Engineer: One leucine, on a helix of the target, is touched by all three binding loops of this nanobody. The target is a eukaryotic cyclin-dependent kinases regulatory subunit.

Target sequence: MPSAPHYSSKYYDDKYEYRHVILPSEISSLIPRDVLLTEDECRKLGIRQSDGWEHYANHKPEPHILLFRRPHSGIPNDVDYL

Starting nanobody: DVQLVESGGGLVQPGGSLRLSCAASGFTSSLSGMGWFRQAPGKEREFIGAIILILDTAYYAVSEKGRFTISRDNSKNTLYLQMNSLRPEDTAVYYCAARGPGRSPLDEPEKFGYWGQGTLVTVSS

Here is the predicted structure of the unmutated complex.
């Protein structure tokens, strides 16, 4: 049985908010490591996140970690505490 | 074990269209991708494109110019290759191929564990 994806905390730069999603090996092994997913494709894999997240890269050392970004509307105060 | 059988090849005039079919049977639930390759006389086998089955999304070779469409009939385990605006340089044996789970790029033929016998497409006046 496939386990659930794991979601990171969000982090920010001037233009984007970011997060990464760690896929279980049962799911990630079905996807070539050079493929970037659309929002609908992410939902087919069981990735549950709000609208607007772009899968822009896979983590090169560990490609089962998917890197996401979207434009932000402002940086929350709780991000300042690292 | 998985068996793949291509059909639909033949002689077609330049500018014509042709649809190839690939019927998959056996333990097809073990597959992660299915795709098409071709091999012209005297050339290396060339990747055309493939579907990642869980995504039901077709991915095409970078050199593909949009004349070919890959699709699948979910109920029949059948993969299709629709070829339009055919040219003499499209003359080749067309192979259906399938692969099991793995992270390797789609365009590596050595990572496809299952192959059909091929179907000949000849584009000539």
């Amino acid at each position: 049985m496939p386990s659930a994806p794991h979601y990171s905390s969000k982090y920010y730069d001037d233009k984007y908010e970011y997060r990464h999603v760690i896929l279980p090996s049962e799911i990630s092994s079905l996807i070539p490591r050079d493929v970037l997913l659309t929002e609908d494709e992410c939902r087919k894999l069981g990735i549950r996140q709000s609208d607007g997240w772009e899968h822009y890269a896979n983590h090169k050392p560990e490609p089962h970690i998917l890197l996401f970004r979207r434009p932000h509307s402002g940086i929350p105060n709780d991000v300042d505490y690292l | 074990d998985v068996q793949l059988v291509e059909s639909g090849g033949g002689l077609v005039q330049p500018g014509g269209s042709l649809r190839l079919s690939c019927a998959a049977s056996g333990f097809t639930s073990s597959l992660s991708g299915m795709g098409w390759f071709r091999q012209a006389p005297g050339k290396e086998r060339e990747f055309i494109g493939a579907i990642i089955l869980i995504l039901d999304t077709a991915y095409y070779a970078v050199s593909e110019k949009g004349r070919f469409t890959i699709s699948r009939d979910n109920s029949k385990n059948t993969l299709y290759l629709q070829m339009n605006s055919l040219r003499p340089e499209d003359t080749a044996v067309y192979y259906c191929a399938a692969r099991g789970p793995g992270r390797s790029p789609l365009d590596e033929p050595e990572k496809f564990g299952y192959w059909g016998q091929g179907t000949l497409v000849t584009v000539s006046s």

Analyst: That is the target's L30, numbering sequentially along each chain, with no antibody scheme. Every structure and outcome here is predicted, and none is measured. The target site has helical parts, including S28 to L30, E41, K44 and L45, and loop parts, including I31 to V35 and P63.

Engineer: All mutations are in the binder. The first round is R to Y at position 103, in CDR3.

Analyst: The arginine lies against target S28, R33 and P63, hydrogen bonds to the backbones of S28, I31 and P63, and bonds to R33 through its own backbone. The tyrosine variant ranks higher and becomes the current lead. Y103 rests on target S28, S29 and P63, hydrogen bonds to S28 and keeps the backbone pairing with R33. A rigid ring may cover this patch at less cost than a flexible arginine.

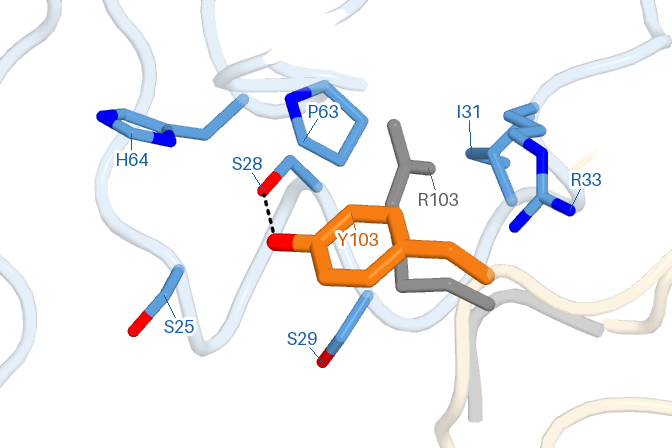
R to Y at position 103, with the old side chain gray, the new one orange, and target residues including S28, R33 and P63 blue. Only one of the repeated predictions is pictured each time, with dashes for its possible hydrogen bonds; the description keeps to bonds found in a majority of the models.

Engineer: What about I to V at position 54 with P to E at position 109?

Analyst: I54, in CDR2, touches target L30 and L45, while P109, in CDR3, has no lasting contact. Computed binding goes down sharply, and no reliable pose emerges. Valine may cover the leucines less well, or losing proline may loosen CDR3.

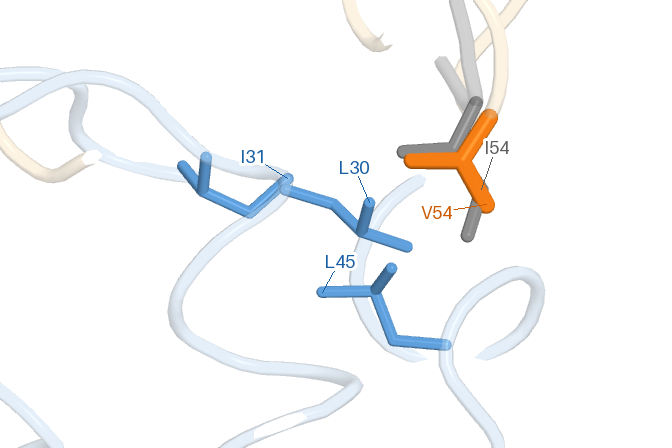
I to V at position 54, beside target L30, I31 and L45.

Engineer: And I to L at position 54 with P to S at position 101?

Analyst: I54 meets those two leucines, and P101, in CDR3, sits on target S29 and L30. This pair ranks far lower. The model cannot place the binder with confidence, so disturbed packing around target L30, which both positions touch, is only a guess.

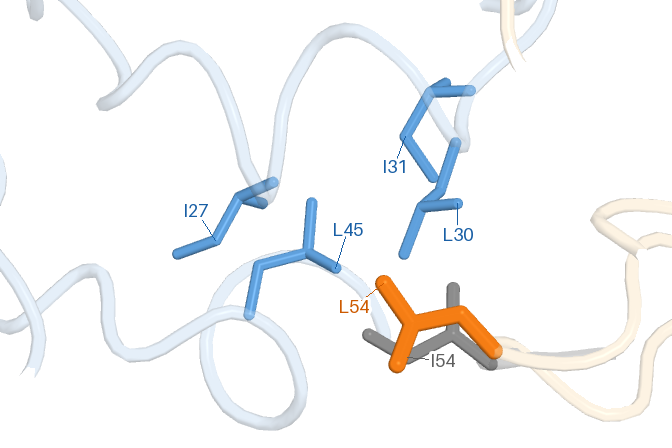
I to L at position 54, near target I27, L30, I31 and L45.

Engineer: Next is P to W at position 101 with L to Y at position 106.

Analyst: P101 covers target S29 and L30, and L106, also in CDR3, leans on target P32. The variant is much less likely to bind, by the model, and has no dependable pose. Either ring could be too bulky for its place.

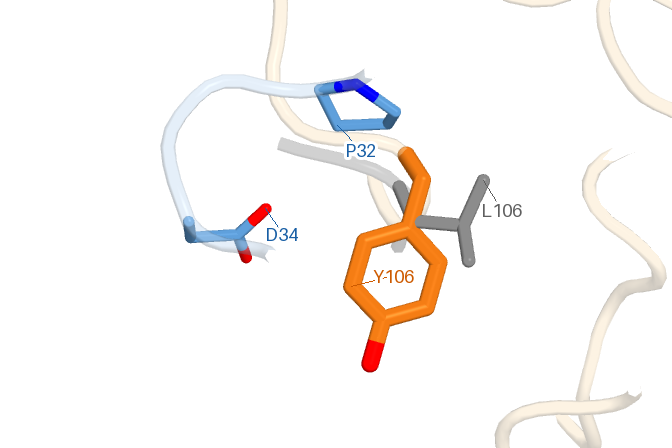
L to Y at position 106, overlaid on the earlier design's pose, with target P32 and D34.

Engineer: How about S to F at position 32 with P to N at position 105?

Analyst: S32, in CDR1, contacts target L30, while P105, in CDR3, only grazes target P32, R33 and D34. Together the mutations are predicted to impair binding severely, leaving the pose uncertain. Crowding in CDR1 and a slacker CDR3 are both plausible.

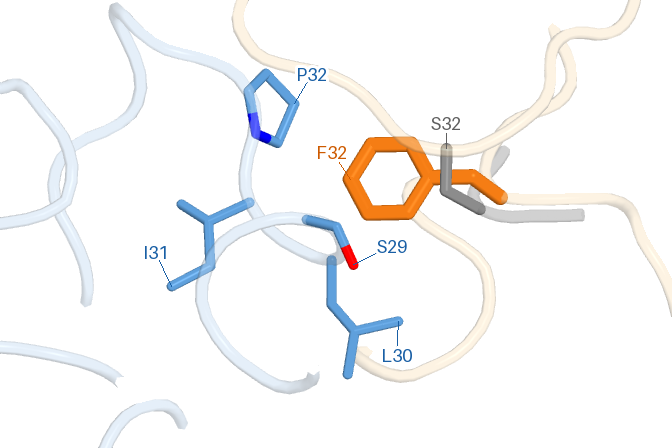
S to F at position 32, with target S29, L30, I31 and P32.

Engineer: Take I to W at position 54 with Y to I at position 103.

Analyst: I54 spans target L30 and L45, and Y103 engages target S28, S29, R33 and P63. Computed binding goes far down, with no trustworthy structure to inspect. Isoleucine cannot supply tyrosine's side-chain hydrogen bond, and tryptophan may be oversized, but their effects cannot be separated.

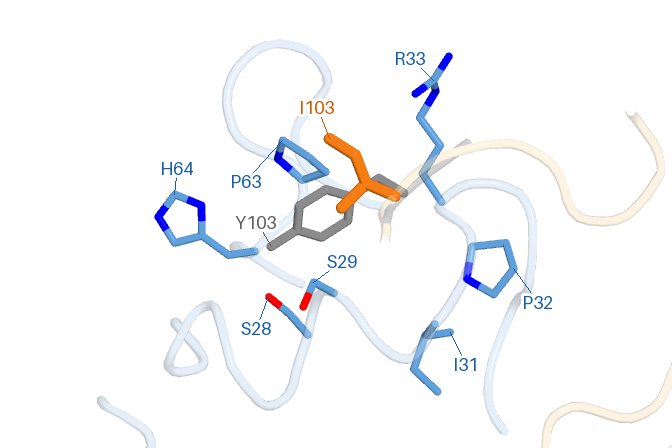
Y to I at position 103, overlaid on the earlier design's pose, near target S28, S29, R33 and P63.

Engineer: What does L to H at position 55 do?

Analyst: L55, in CDR2, nestles among target I31, E41 and L45, and its backbone hydrogen bonds to target K44. Histidine ranks far below the current lead and yields no convincing pose. A polar ring probably suits this largely greasy spot poorly.

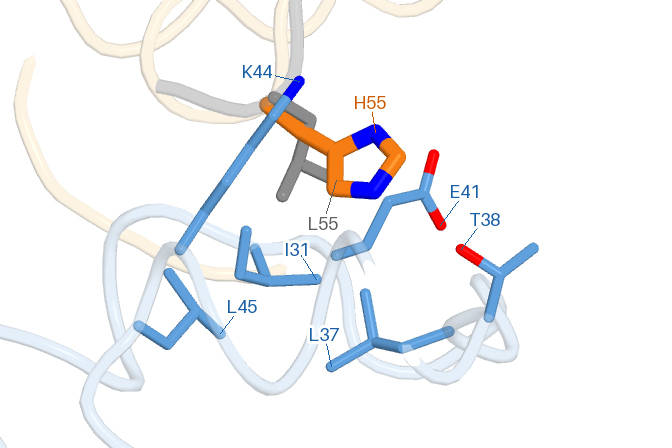
L to H at position 55, overlaid on the earlier design's pose, among target I31, E41, K44 and L45.

Engineer: Now G to I at position 33 with K to S at position 111.

Analyst: Neither G33, in CDR1, nor K111, in CDR3, touches the target consistently. Computed binding goes up, and both mutations pass into the current lead. I33 now reaches target P32, while S111 still has no steady contact. Added nonpolar packing on the proline is a plausible reason, though this round does not isolate it.

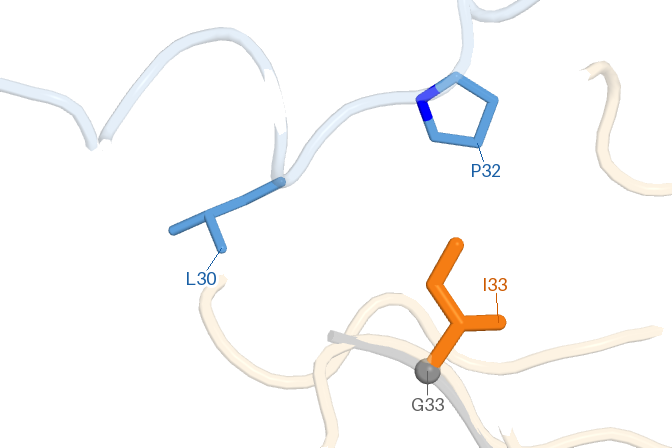
G to I at position 33, with target L30 and P32.

Engineer: And L to F at position 55 with Y to F at position 103?

Analyst: L55 sits against target I31, E41 and L45, and Y103 hydrogen bonds to target S28. The variant ranks lower. F55 extends its packing to target L37 and K44, and F103 reaches target H64 but lacks the S28 bond. Binder I54 also leaves target L30, and binder T57 loses its bond to target E41. Those losses may outweigh the wider contact.

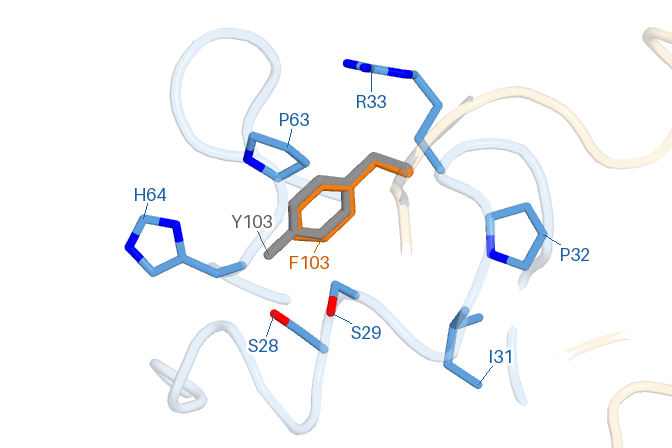
Y to F at position 103, near target S28, S29, P63 and H64.

Engineer: What about S to F at position 32 alone?

Analyst: The serine rests on target L30. Replacing it is predicted to impair binding greatly. F32 finds no stable contact, and the interface rearranges: binder L31, I33 and I52 move onto target L30 as I54 leaves it. Binder I33 also loses target P32, and I52 loses target V35. Apparently the ring does not fit where serine does.

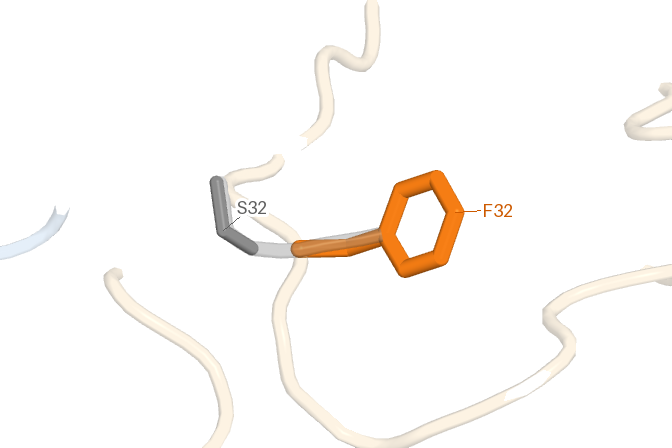
S to F at position 32, with the old binder overlaid on the new pose and no target residue near enough to draw.

Engineer: Next, I to G at position 33 with Y to R at position 103, restoring two starting residues.

Analyst: I33 touches target P32, and Y103 lies over target S28, S29 and P63. Computed binding goes down steeply. G33 has no steady contact, R103 regains its bonds to the target backbone, and binder P101 slips off target L30. This agrees with the first round and suggests that those hydrogen bonds do not replace the lost packing.

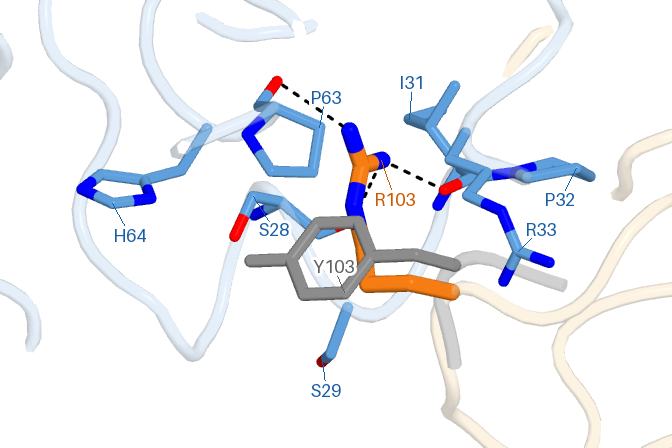
Y to R at position 103, near target S28, I31, R33 and P63.

Engineer: How does S to I at position 104 fare?

Analyst: This CDR3 serine just brushes target P32 and R33. With isoleucine, the design is less likely to bind, by the model. I104 pairs backbones with target R33, but binder L106 loses a backbone hydrogen bond to target D34, and binder D107 is no longer near that like charge. The loop seems to shift, though these mixed changes do not clearly explain the drop.

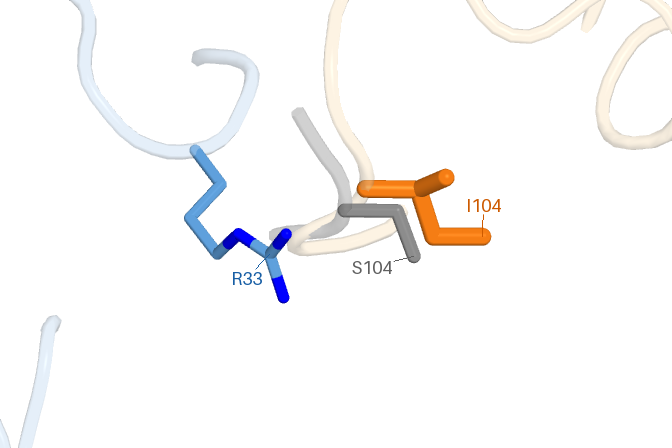
S to I at position 104, beside target R33.

Engineer: And S to R at position 32 with Y to F at position 103?

Analyst: S32 meets target L30, and Y103 bonds to target S28. The combination ranks much lower. R32 still touches L30, but F103 gives up the S28 bond while gaining target H64, and binder P101 loses L30. The missing hydroxyl and crowding by arginine could each contribute.

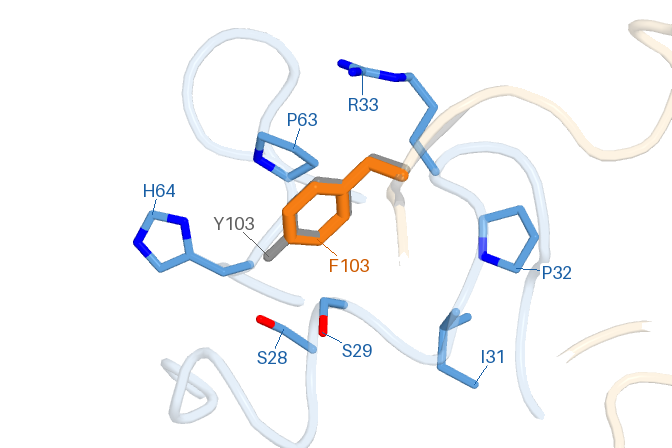
Y to F at position 103, with target S28, R33, P63 and H64.

Engineer: Consider I to Y at position 54 with L to M at position 106.

Analyst: I54 contacts target L30 and L45. L106 touches target P32 and V35, with a backbone bond to D34. Computed binding is about level, so the current lead stays. Y54 keeps both leucines and hydrogen bonds to the backbone of target K44, binder I52 gains target I31, and M106 retains only P32. Gains and losses may cancel.

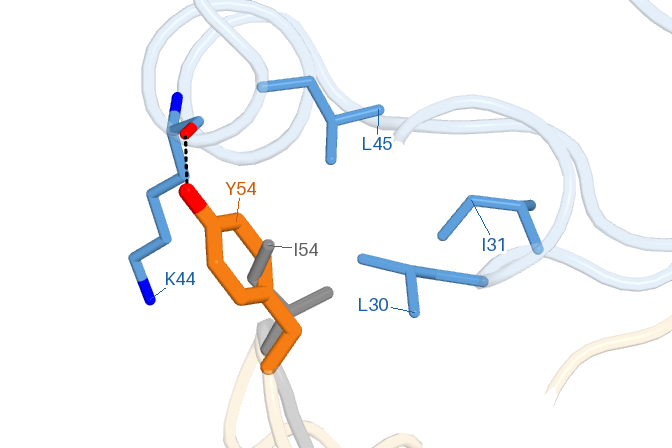
I to Y at position 54, among target L30, I31, K44 and L45.

Engineer: What of I to L at position 33 with D to A at position 107?

Analyst: I33 leans on target P32, and D107, in CDR3, sits near target D34, another negative charge. The pair is predicted to improve binding, and both mutations join the current lead. L33 only skims P32, and A107 has no persistent contact. Relief of charge repulsion is a reasonable inference, but neither mutation appears alone.

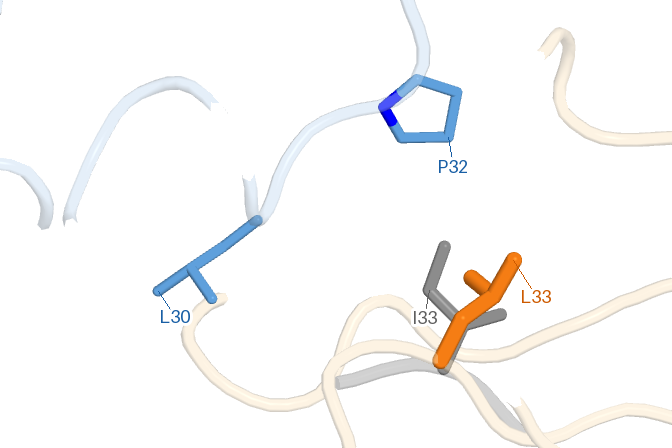
I to L at position 33, with target L30 and P32.

Engineer: Now R to T at position 99 with G to L at position 102.

Analyst: Both are in CDR3, where R99 grazes target P32 and G102 pairs backbones with target S29. This variant ranks far lower. T99 has no steady contact, L102 keeps the S29 bond, and binder L33 settles on P32, but binder Y103 loses its backbone pairing with target R33. The loop's shape may depend on glycine's flexibility or on support from the arginine.

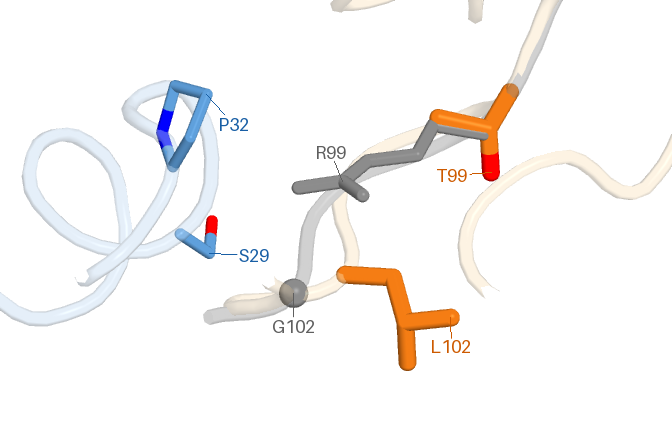
G to L at position 102 and R to T at position 99, with target S29 and P32.

Engineer: And T to S at position 57?

Analyst: T57, in CDR2, hydrogen bonds to target E41. The ranking is essentially unchanged, and the current lead keeps threonine. Serine makes the same bond, which suggests that the hydroxyl matters more than the methyl group.

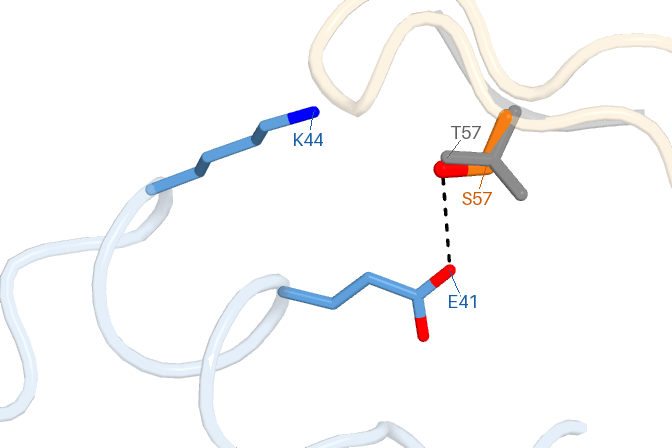
T to S at position 57, beside target E41 and K44.

Engineer: What happens with L to Y at position 55?

Analyst: L55 fits against target I31, E41, K44 and L45. Computed binding goes down a long way. Yet Y55 keeps those neighbours, adds target L37 and bonds to the backbone of E41, while binder L33 and I54 gain target P32 and I31, respectively. The contacts do not explain the result. Taken with the histidine and phenylalanine variants, it hints that rings fit poorly here.

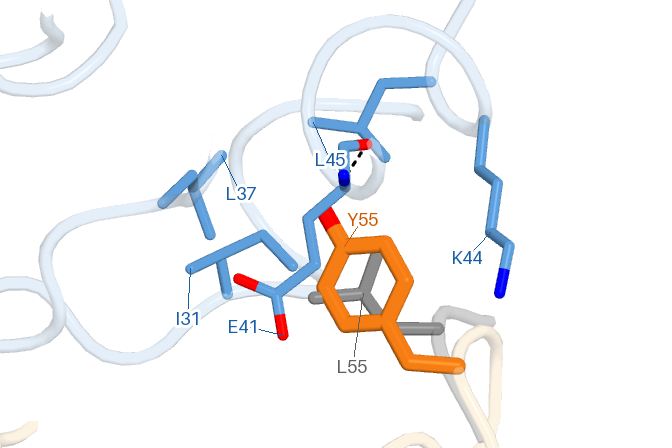
L to Y at position 55, among target I31, L37, E41, K44 and L45.

Engineer: How about S to D at position 32 with Y to Q at position 103?

Analyst: S32 touches target L30, and Y103 covers target S28, S29, R33 and P63. By the model, this design is far less likely to bind. D32 hardly reaches S29 and L30. Q103 bonds to the backbones of target S28 and I31 and keeps its R33 bonds, but no longer packs against S29 or R33. A charge beside leucine and the loss of the ring may both be costly.

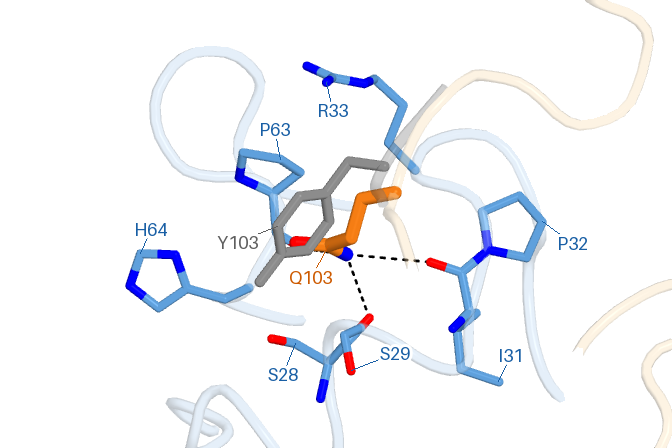
Y to Q at position 103, near target S28, I31, R33 and P63.

Engineer: Which design ranks highest overall?

Analyst: The current lead from round fifteen. Relative to the start, it carries G to L at position 33, R to Y at position 103, D to A at position 107 and K to S at position 111. It ranks far higher than the start, and its predicted interface is moderately confident.

Its sequence: DVQLVESGGGLVQPGGSLRLSCAASGFTSSLSLMGWFRQAPGKEREFIGAIILILDTAYYAVSEKGRFTISRDNSKNTLYLQMNSLRPEDTAVYYCAARGPGYSPLAEPESFGYWGQGTLVTVSS

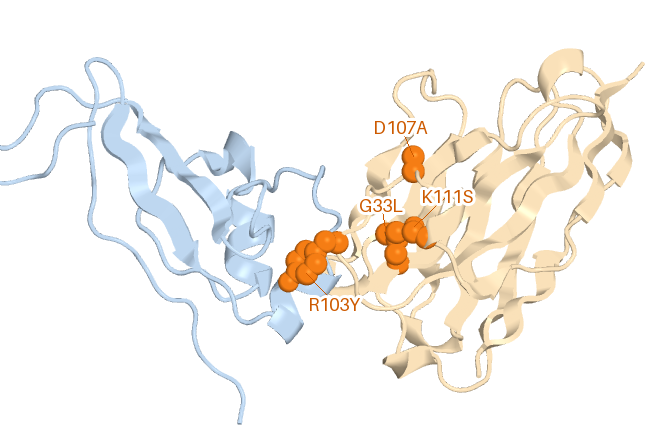
The whole final complex, with the target pale blue, the binder pale orange and side chains that differ from the start as orange spheres.

Engineer: So what does this target want from a binder?

Analyst: The predictions favor nonpolar cover over target L30, I31, P32, V35 and L45, supplied by binder I52, I54, L55, P101 and L106. Leucine is preferred to every ring tried at 55, whereas 54 tolerates tyrosine, at least alongside methionine at 106. Binder Y59 and either threonine or serine at 57 offer hydroxyls to target E41.

In CDR3, the predictions favor tyrosine at 103, with its ring over target S28, S29 and P63, and a loop shape that lets G102 and Y103 pair backbones with target S29 and R33. They also lean toward an aliphatic residue at binder position 33 and no negative charge at 107, near target D34, though both ideas rest on paired mutations. They argue against bulk or charge in place of binder S32, and for caution in replacing P101 or G102, even though neither is changed alone.